# Nanobody mutations against an Actinomycetes helix-turn-helix transcriptional regulator

Target sequence: MTLMDTMTRPTLTRRERVVLARLDEEVTLEEIARELYVTRNTVKSQVRSVYRKLGISSRAEAVRAAKGLDLR

Starting nanobody, numbered sequentially along the chain: QVKLQESGGGLVQPGESLTLSCAVSVRISDFDTAGWYRQAPGKQREMVASISSEGSTSYLDSVKGRFTVSRDNTKNTVKLQMNSLKPEDTAIYYCNAELVTDDALLDYWGQGTQVTVSS

Folding the sequences together gives this model.
Amino acid sequence: MTLMDTMTRPTLTRRERVVLARLDEEVTLEEIARELYVTRNTVKSQVRSVYRKLGISSRAEAVRAAKGLDLR
Amino acid sequence: QVKLQESGGGLVQPGESLTLSCAVSVRISDFDTAGWYRQAPGKQREMVASISSEGSTSYLDSVKGRFTVSRDNTKNTVKLQMNSLKPEDTAIYYCNAELVTDDALLDYWGQGTQVTVSS
Repeated sequence: MTLMDTMTRPTLTRRERVVLARLDEEVTLEEIARELYVTRNTVKSQVRSVYRKLGISSRAEAVRAAKGLDLR
Repeated sequence: QVKLQESGGGLVQPGESLTLSCAVSVRISDFDTAGWYRQAPGKQREMVASISSEGSTSYLDSVKGRFTVSRDNTKNTVKLQMNSLKPEDTAIYYCNAELVTDDALLDYWGQGTQVTVSS
């Protein structure tokens, strides 16, 4: 195993990708929760996971990372 | 600002128990998740136990059934009851609190408390 073979590439789940895409919009986490039919705490958990996987801690950083990942 | 201070670490024999406590300088109910991580020499920091604002808990597989995380919103503390301690539980234990806002993940850590279980 080399570090290049295990280099972190964000491996986001389907739900995490959906939530990340919504962060590029001017909506609150509560609004995202209502749209996805989940609780706000569920959305917070998904956002936390996205931030940890991407190595970031802000929505602005997440939006920039999403553009680099070409999320659809 | 926000300060987290751990206490309760020490040296114990295998099979003994310890209770770690974490004092939080603001209302613990303001955070989405609080909990405990540990880091043993030569290893990466790993989540040991967490508790959500709604009371849902999560545990590292190797500590399930032995460790219990709880929080007291009145006393602004998070506790980790560690029973049936084993040498592999030896580590520095860190208190952690997290808040996910509309715009950021805010993450707060204590300085750590040493737990040593003799081999």

All structures and binding effects described here are computed estimates, which only experiments could confirm.

## 1. Candidate L105V

The CDR3 mutation L105V is predicted to leave binding about the same, and the starting design remains the parent. Leucine lies against target Y51, R52 and S57, and forms a backbone-to-backbone hydrogen bond with S57. The shorter valine keeps that bond and the Y51 contact, which suggests that the remaining packing contributes little.

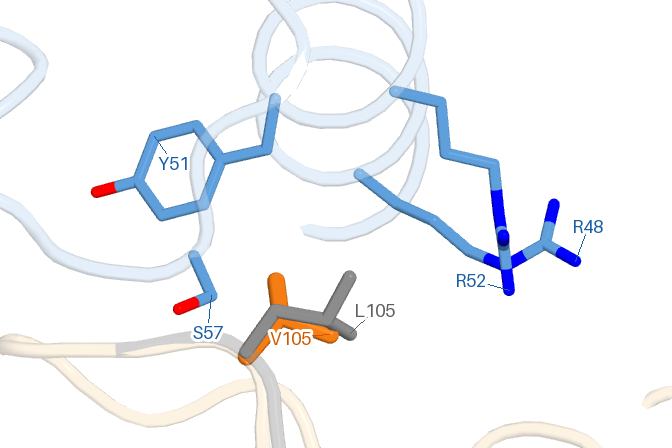
L105V beside target R48, Y51, R52 and S57, with the old side chain in gray, the new one in orange and target residues in blue. Each close-up shows one of several predicted models, with close polar atoms joined by dashes; a bond that most other predictions lack is treated as absent in the text.

## 2. Candidate V100I

V100I, also in CDR3, is predicted to strengthen binding, and this candidate becomes the parent. Both residues hydrogen-bond through their backbone to target K44 and rest against K44 and R48, while only valine contacts target V47. Isoleucine may fit the aliphatic stems of the two basic side chains better, although no new contact accounts for the gain.

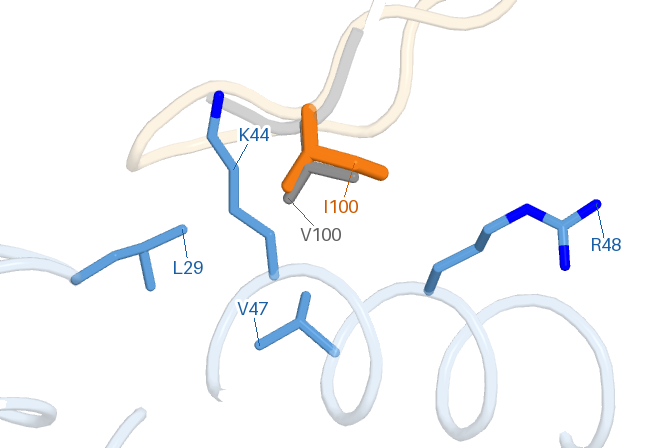
V100I with target L29, K44, V47 and R48.

## 3. Candidate I100Q

I100Q is expected to give a weaker binder, so isoleucine stays. Glutamine contacts target K44, V47 and R48, and trades the hydrogen bond with K44 for one to the R48 backbone. Elsewhere, binder D102 gains a salt bridge with target R40, while binder E98 stops packing against R48. A polar amide probably suits this position less well than a branched hydrocarbon.

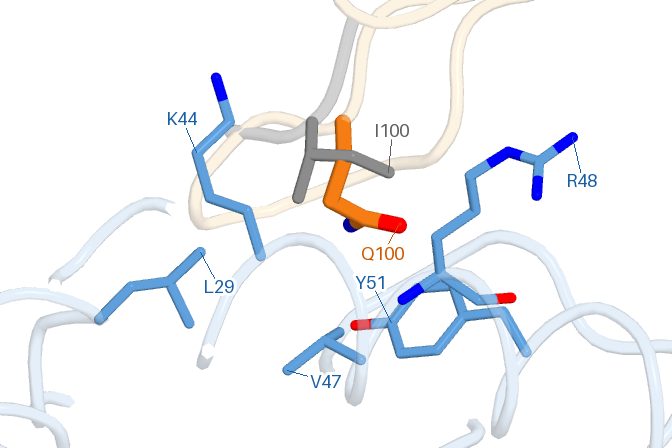
I100Q among target L29, K44, V47, R48 and Y51.

## 4. Candidate S50T

Predicted binding is essentially unchanged by S50T in CDR2, and the mutation is not kept. Serine has no persistent contact with the target in this parent, and threonine only grazes target R48. The added methyl group appears to find little to engage.

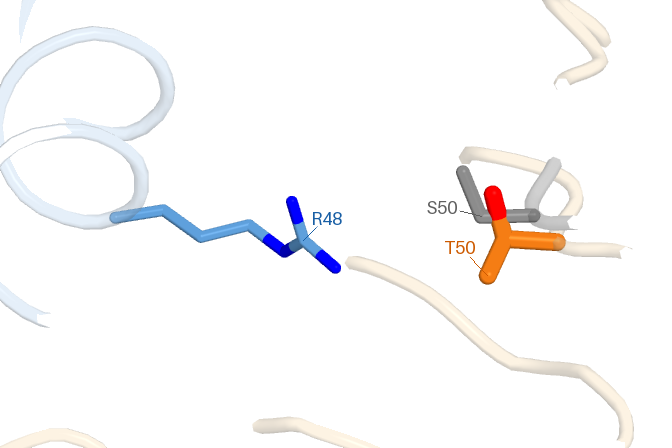
S50T near target R48.

## 5. Candidate D102S

The CDR3 mutation D102S is predicted to impair binding severely and is discarded. Aspartate sits against target T28 and hydrogen-bonds to the backbone of target L29, while its own backbone bonds to target R59. With serine, the nanobody cannot be placed reliably on the target. A short, neutral hydroxyl may be unable to replace the carboxylate as an anchor.

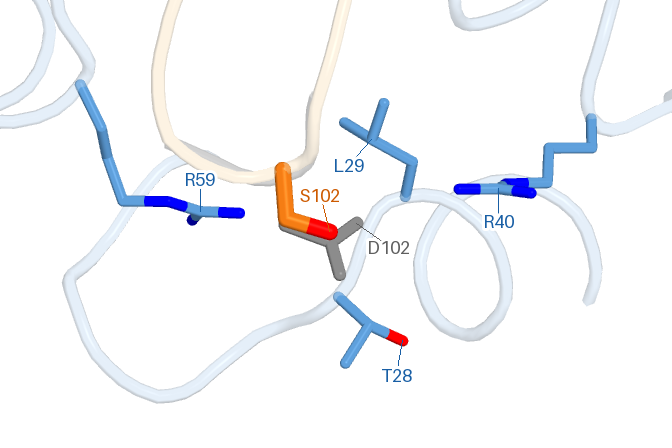
D102S with target T28, L29, R40 and R59.

## 6. Candidate D32A

With D32A in CDR1, the nanobody is expected to be a much weaker binder, and the parent stands. Aspartate lies against target K44 and forms a salt bridge with it, whereas alanine makes no lasting contact. The pose shifts, and hydrogen bonds are lost between binder E54 and target N41 and between the binder I100 backbone and K44. The charge pair thus seems to hold neighbouring loops in position.

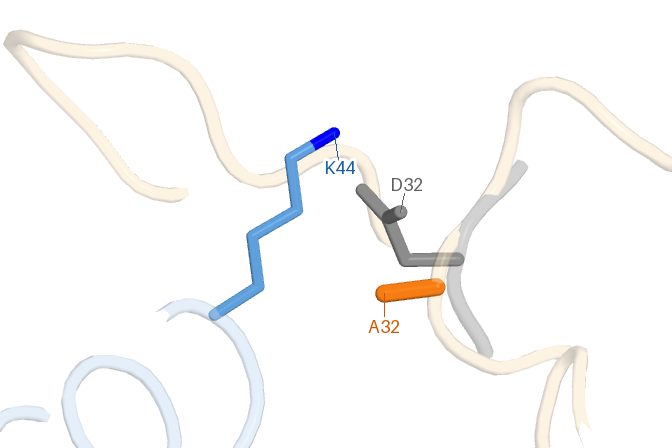
D32A beside target K44.

## 7. Candidate I100P

I100P is predicted to weaken binding greatly and is not carried forward. Isoleucine supplies packing against target K44 and R48 and a backbone hydrogen bond to K44, but the proline candidate yields no trustworthy model of the complex. Proline restricts backbone geometry and lacks an amide hydrogen, either of which could disturb CDR3.

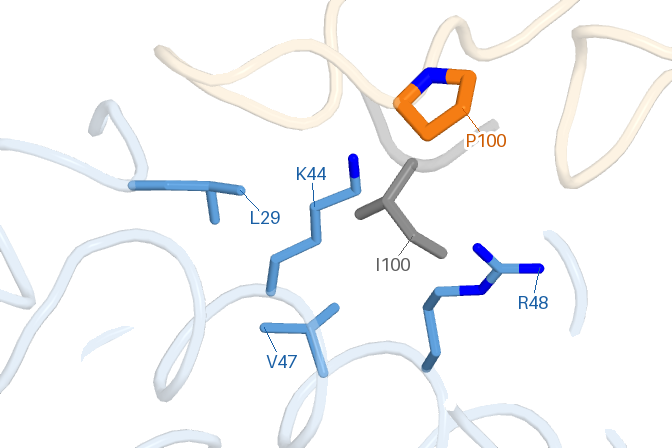
I100P with target L29, K44, V47 and R48.

## 8. Candidate D107T

D107T in CDR3 has little effect on predicted binding, so the parent is retained. The salt bridge from aspartate to target R52 disappears, and threonine makes no regular contact. Binder L105 gains packing against target S57 and loses it against R48 and R52, and binder E98 also stops packing against R48. Unlike the bridge to target K44, this one appears dispensable.

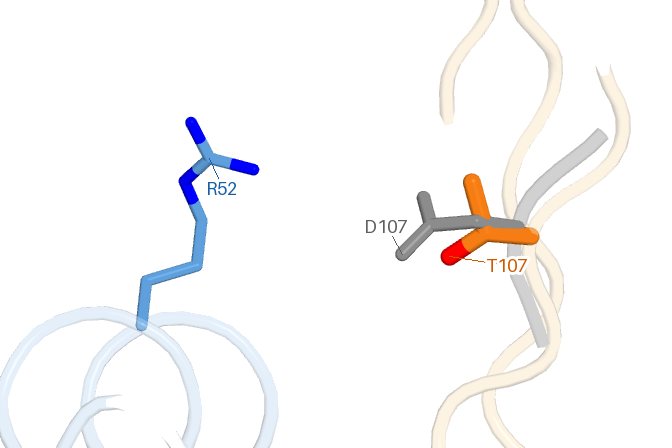
D107T near target R52.

## 9. Candidate T101G

A large loss of binding is predicted for T101G in CDR3, and threonine is kept. It only brushes target L29, yet with glycine the placement of the nanobody becomes uncertain. So slight a contact does not explain the result. Glycine's flexibility may loosen the loop between binder I100 and D102, both of which engage the target.

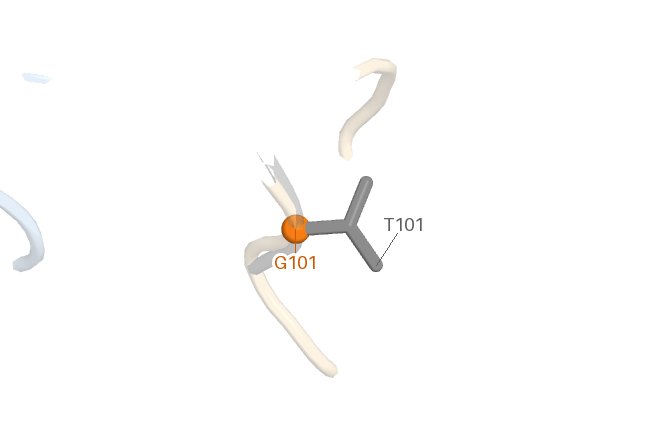
T101G, with no target residue close enough to be drawn.

## 10. Candidate T33Y

The CDR1 mutation T33Y is predicted to improve binding, and the candidate becomes the new parent. Threonine scarcely reaches target R48, whereas tyrosine packs against it, and binder S50 now hydrogen-bonds to the same arginine. An aromatic ring offers arginine a broad surface and can interact favorably with its charge. The longer reach is a plausible source of the gain.

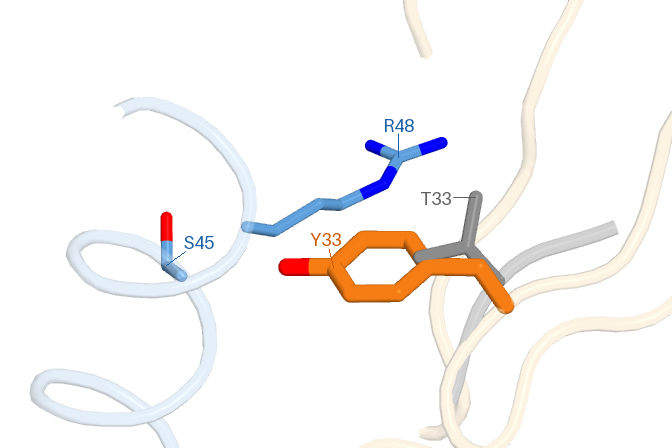
T33Y beside target S45 and R48.

## 11. Candidate E98S

E98S in CDR3 is expected to produce a far weaker binder and is rejected. Glutamate forms a salt bridge with target R48, while serine makes only glancing contact with R48 and R52. New packing between binder I100 and target V47 does not compensate. The helical residue R48 appears to need an acidic partner even with binder Y33 alongside it.

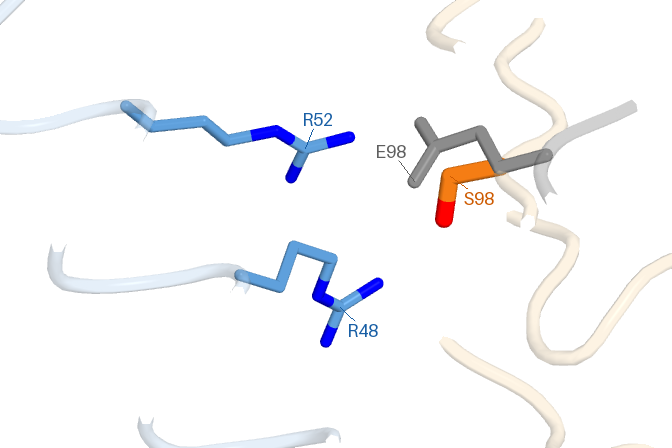
E98S with target R48 and R52.

## 12. Candidate D102G

D102G is predicted to weaken binding sharply, leaving the parent in place. Glycine preserves the backbone hydrogen bond to target R59, but has no side chain to meet target T28 or bond to the L29 backbone. Binder D103 gains a salt bridge with R59, apparently to little benefit. As with serine, the result points to the aspartate side chain.

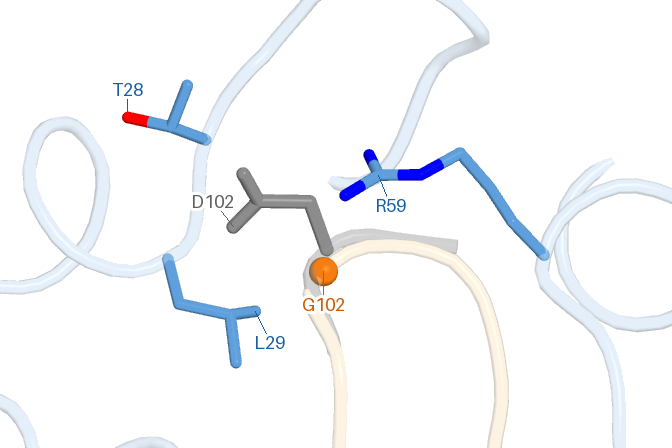
D102G with target T28, L29 and R59.

## 13. Candidate A104V

No appreciable change in binding is predicted for A104V in CDR3, and it is not adopted. Alanine lightly touches target Y51, S57 and S58, and valine settles against the loop residue S58. There seems to be room for a somewhat larger side chain, but little reward for filling it.

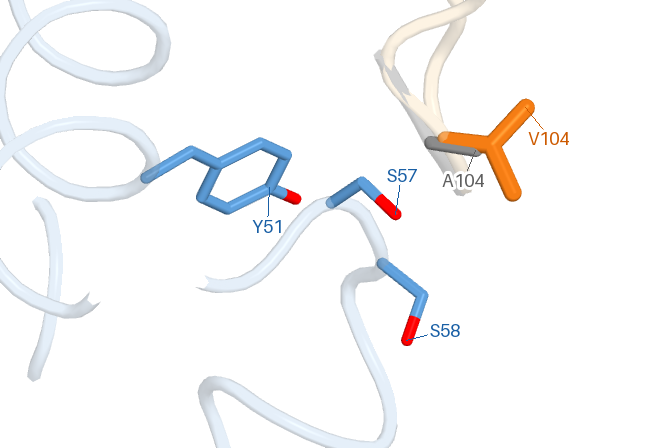
A104V near target Y51, S57 and S58.

## 14. Candidate I100V

The reversion I100V is expected to bind about as well as the parent, which keeps isoleucine. Valine retains packing against target K44 and exchanges R48 for V47, while binder L105 also loses its R48 contact. Isoleucine's earlier predicted advantage is not evident here. It may depend on context, perhaps because binder Y33 now also covers R48.

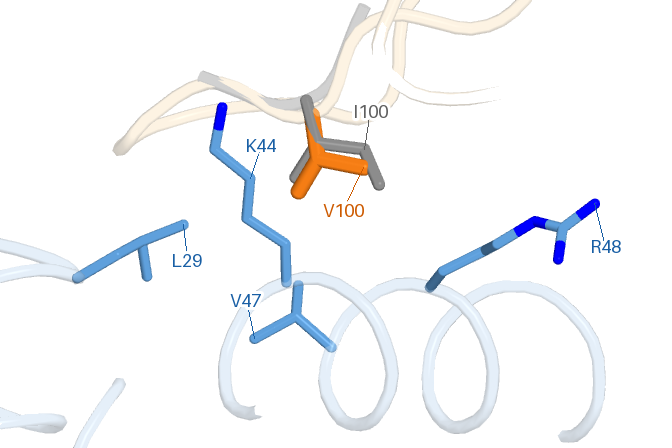
I100V among target L29, K44, V47 and R48.

## 15. Candidate D102Y

D102Y is predicted to impair binding heavily, and aspartate is again retained. Tyrosine spreads across target E26, T28 and R59 and keeps the backbone hydrogen bond to R59, but the bond to the target L29 backbone is gone. Taken with serine and glycine, this suggests that the site needs a compact carboxylate to accept that hydrogen bond, and that bulk is no substitute.

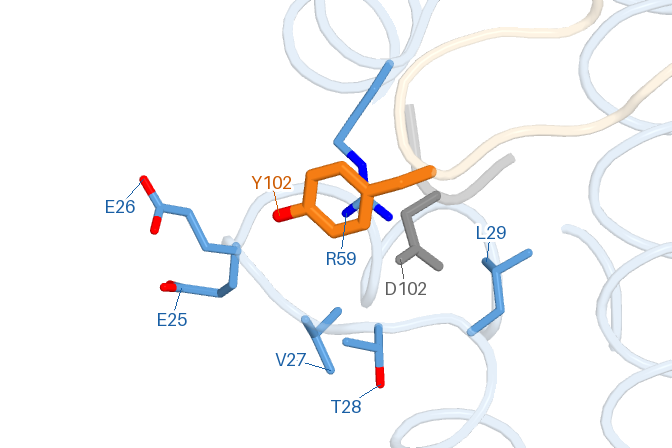
D102Y beside target E25 to L29 and R59.

## 16. Candidate E54D

Shortening a CDR2 side chain with E54D leaves predicted binding much as it is, and the parent is unchanged. Glutamate lies against target N41 and hydrogen-bonds to it, while aspartate, one methylene shorter, hardly makes contact. This interaction therefore seems to contribute little by itself.

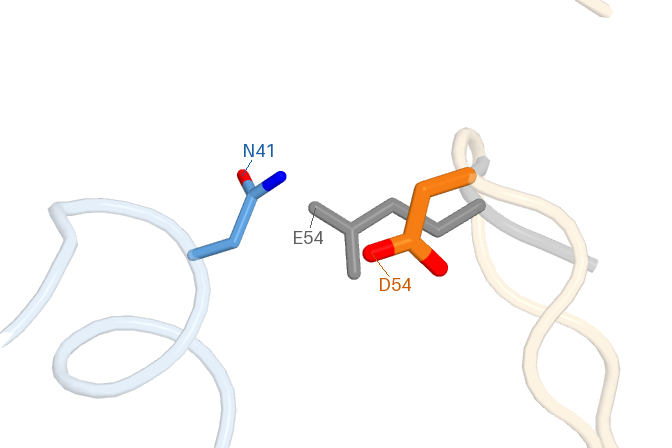
E54D near target N41.

## 17. Candidate L105F

The L105F candidate is expected to be a weaker binder and is set aside. Phenylalanine keeps leucine's packing against target R48 and Y51 and its backbone bond with S57, and extends to R52 and the surface of S57. Binder I100 also gains contact with target V47. These contacts do not explain the loss, though the rigid ring may fit less comfortably than leucine or valine.

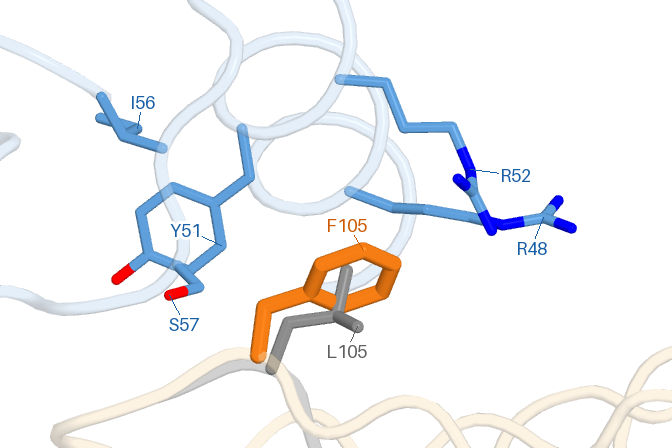
L105F with target R48, Y51, R52, I56 and S57.

## 18. Candidate Y33R

Y33R is predicted to neither strengthen nor weaken binding appreciably, so tyrosine stays. Arginine still lies against target R48, although it brings like charges together and the hydrogen bond from binder S50 to R48 is lost. Packing by a large side chain may therefore matter more at this position than aromaticity or the S50 bond.

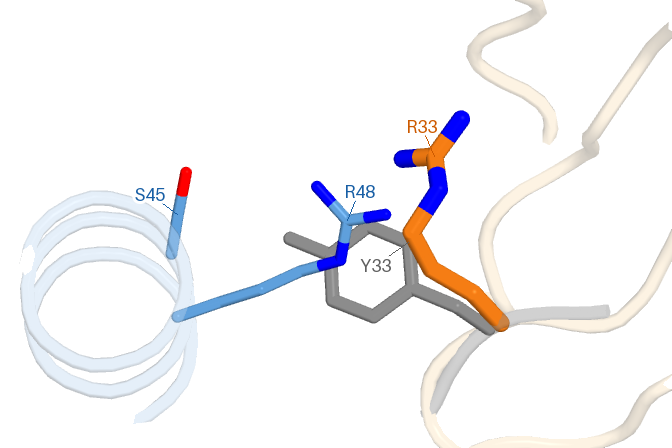
Y33R beside target S45 and R48.

## The final design and what the target favors

The best design overall carries V100I and T33Y. It is expected to be a much stronger binder than the starting nanobody, and its interface is modelled with confidence.

Final sequence: QVKLQESGGGLVQPGESLTLSCAVSVRISDFDYAGWYRQAPGKQREMVASISSEGSTSYLDSVKGRFTVSRDNTKNTVKLQMNSLKPEDTAIYYCNAELITDDALLDYWGQGTQVTVSS

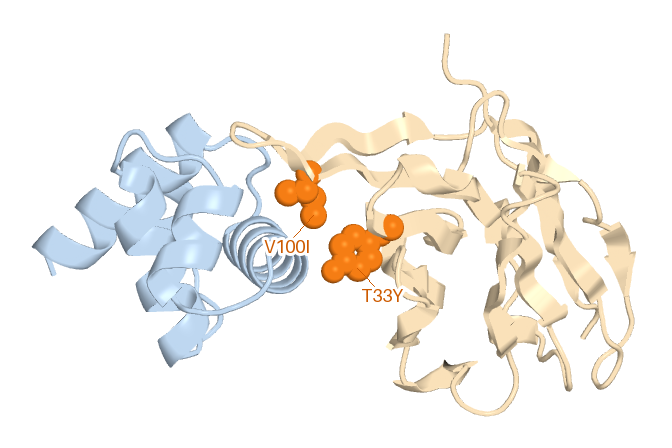
The final complex, with the target in pale blue, the nanobody in pale orange and the side chains that differ from the start as orange spheres.

The predictions favor acidic side chains at three binder positions. D32 pairs with target K44, E98 pairs with target R48, and D102 rests against target T28 while hydrogen-bonding to the L29 backbone. Every replacement tried at these positions is predicted to weaken binding greatly. By comparison, the bridge from binder D107 to target R52 and the bond from binder E54 to target N41 appear optional.

Around these anchors, the predictions favor well-fitted packing. Binder position 33 suits a large residue that reaches target R48, with tyrosine and arginine faring similarly. Position 100 suits a branched hydrophobic residue against target K44, either isoleucine or, once Y33 is present, valine. Position 105 accepts leucine or valine against target Y51. Backbone hydrogen bonds from binder D102 and D103 to target R59, and from binder L105 to target S57, complete the modelled CDR3 interface.

The changes to avoid are loss of the acidic anchors, glutamine or proline at binder position 100, glycine at 101 and phenylalanine at 105. Against this target, the predictions favor preserving specific polar pairings and, by inference, the shape of CDR3 over simply enlarging the contact surface.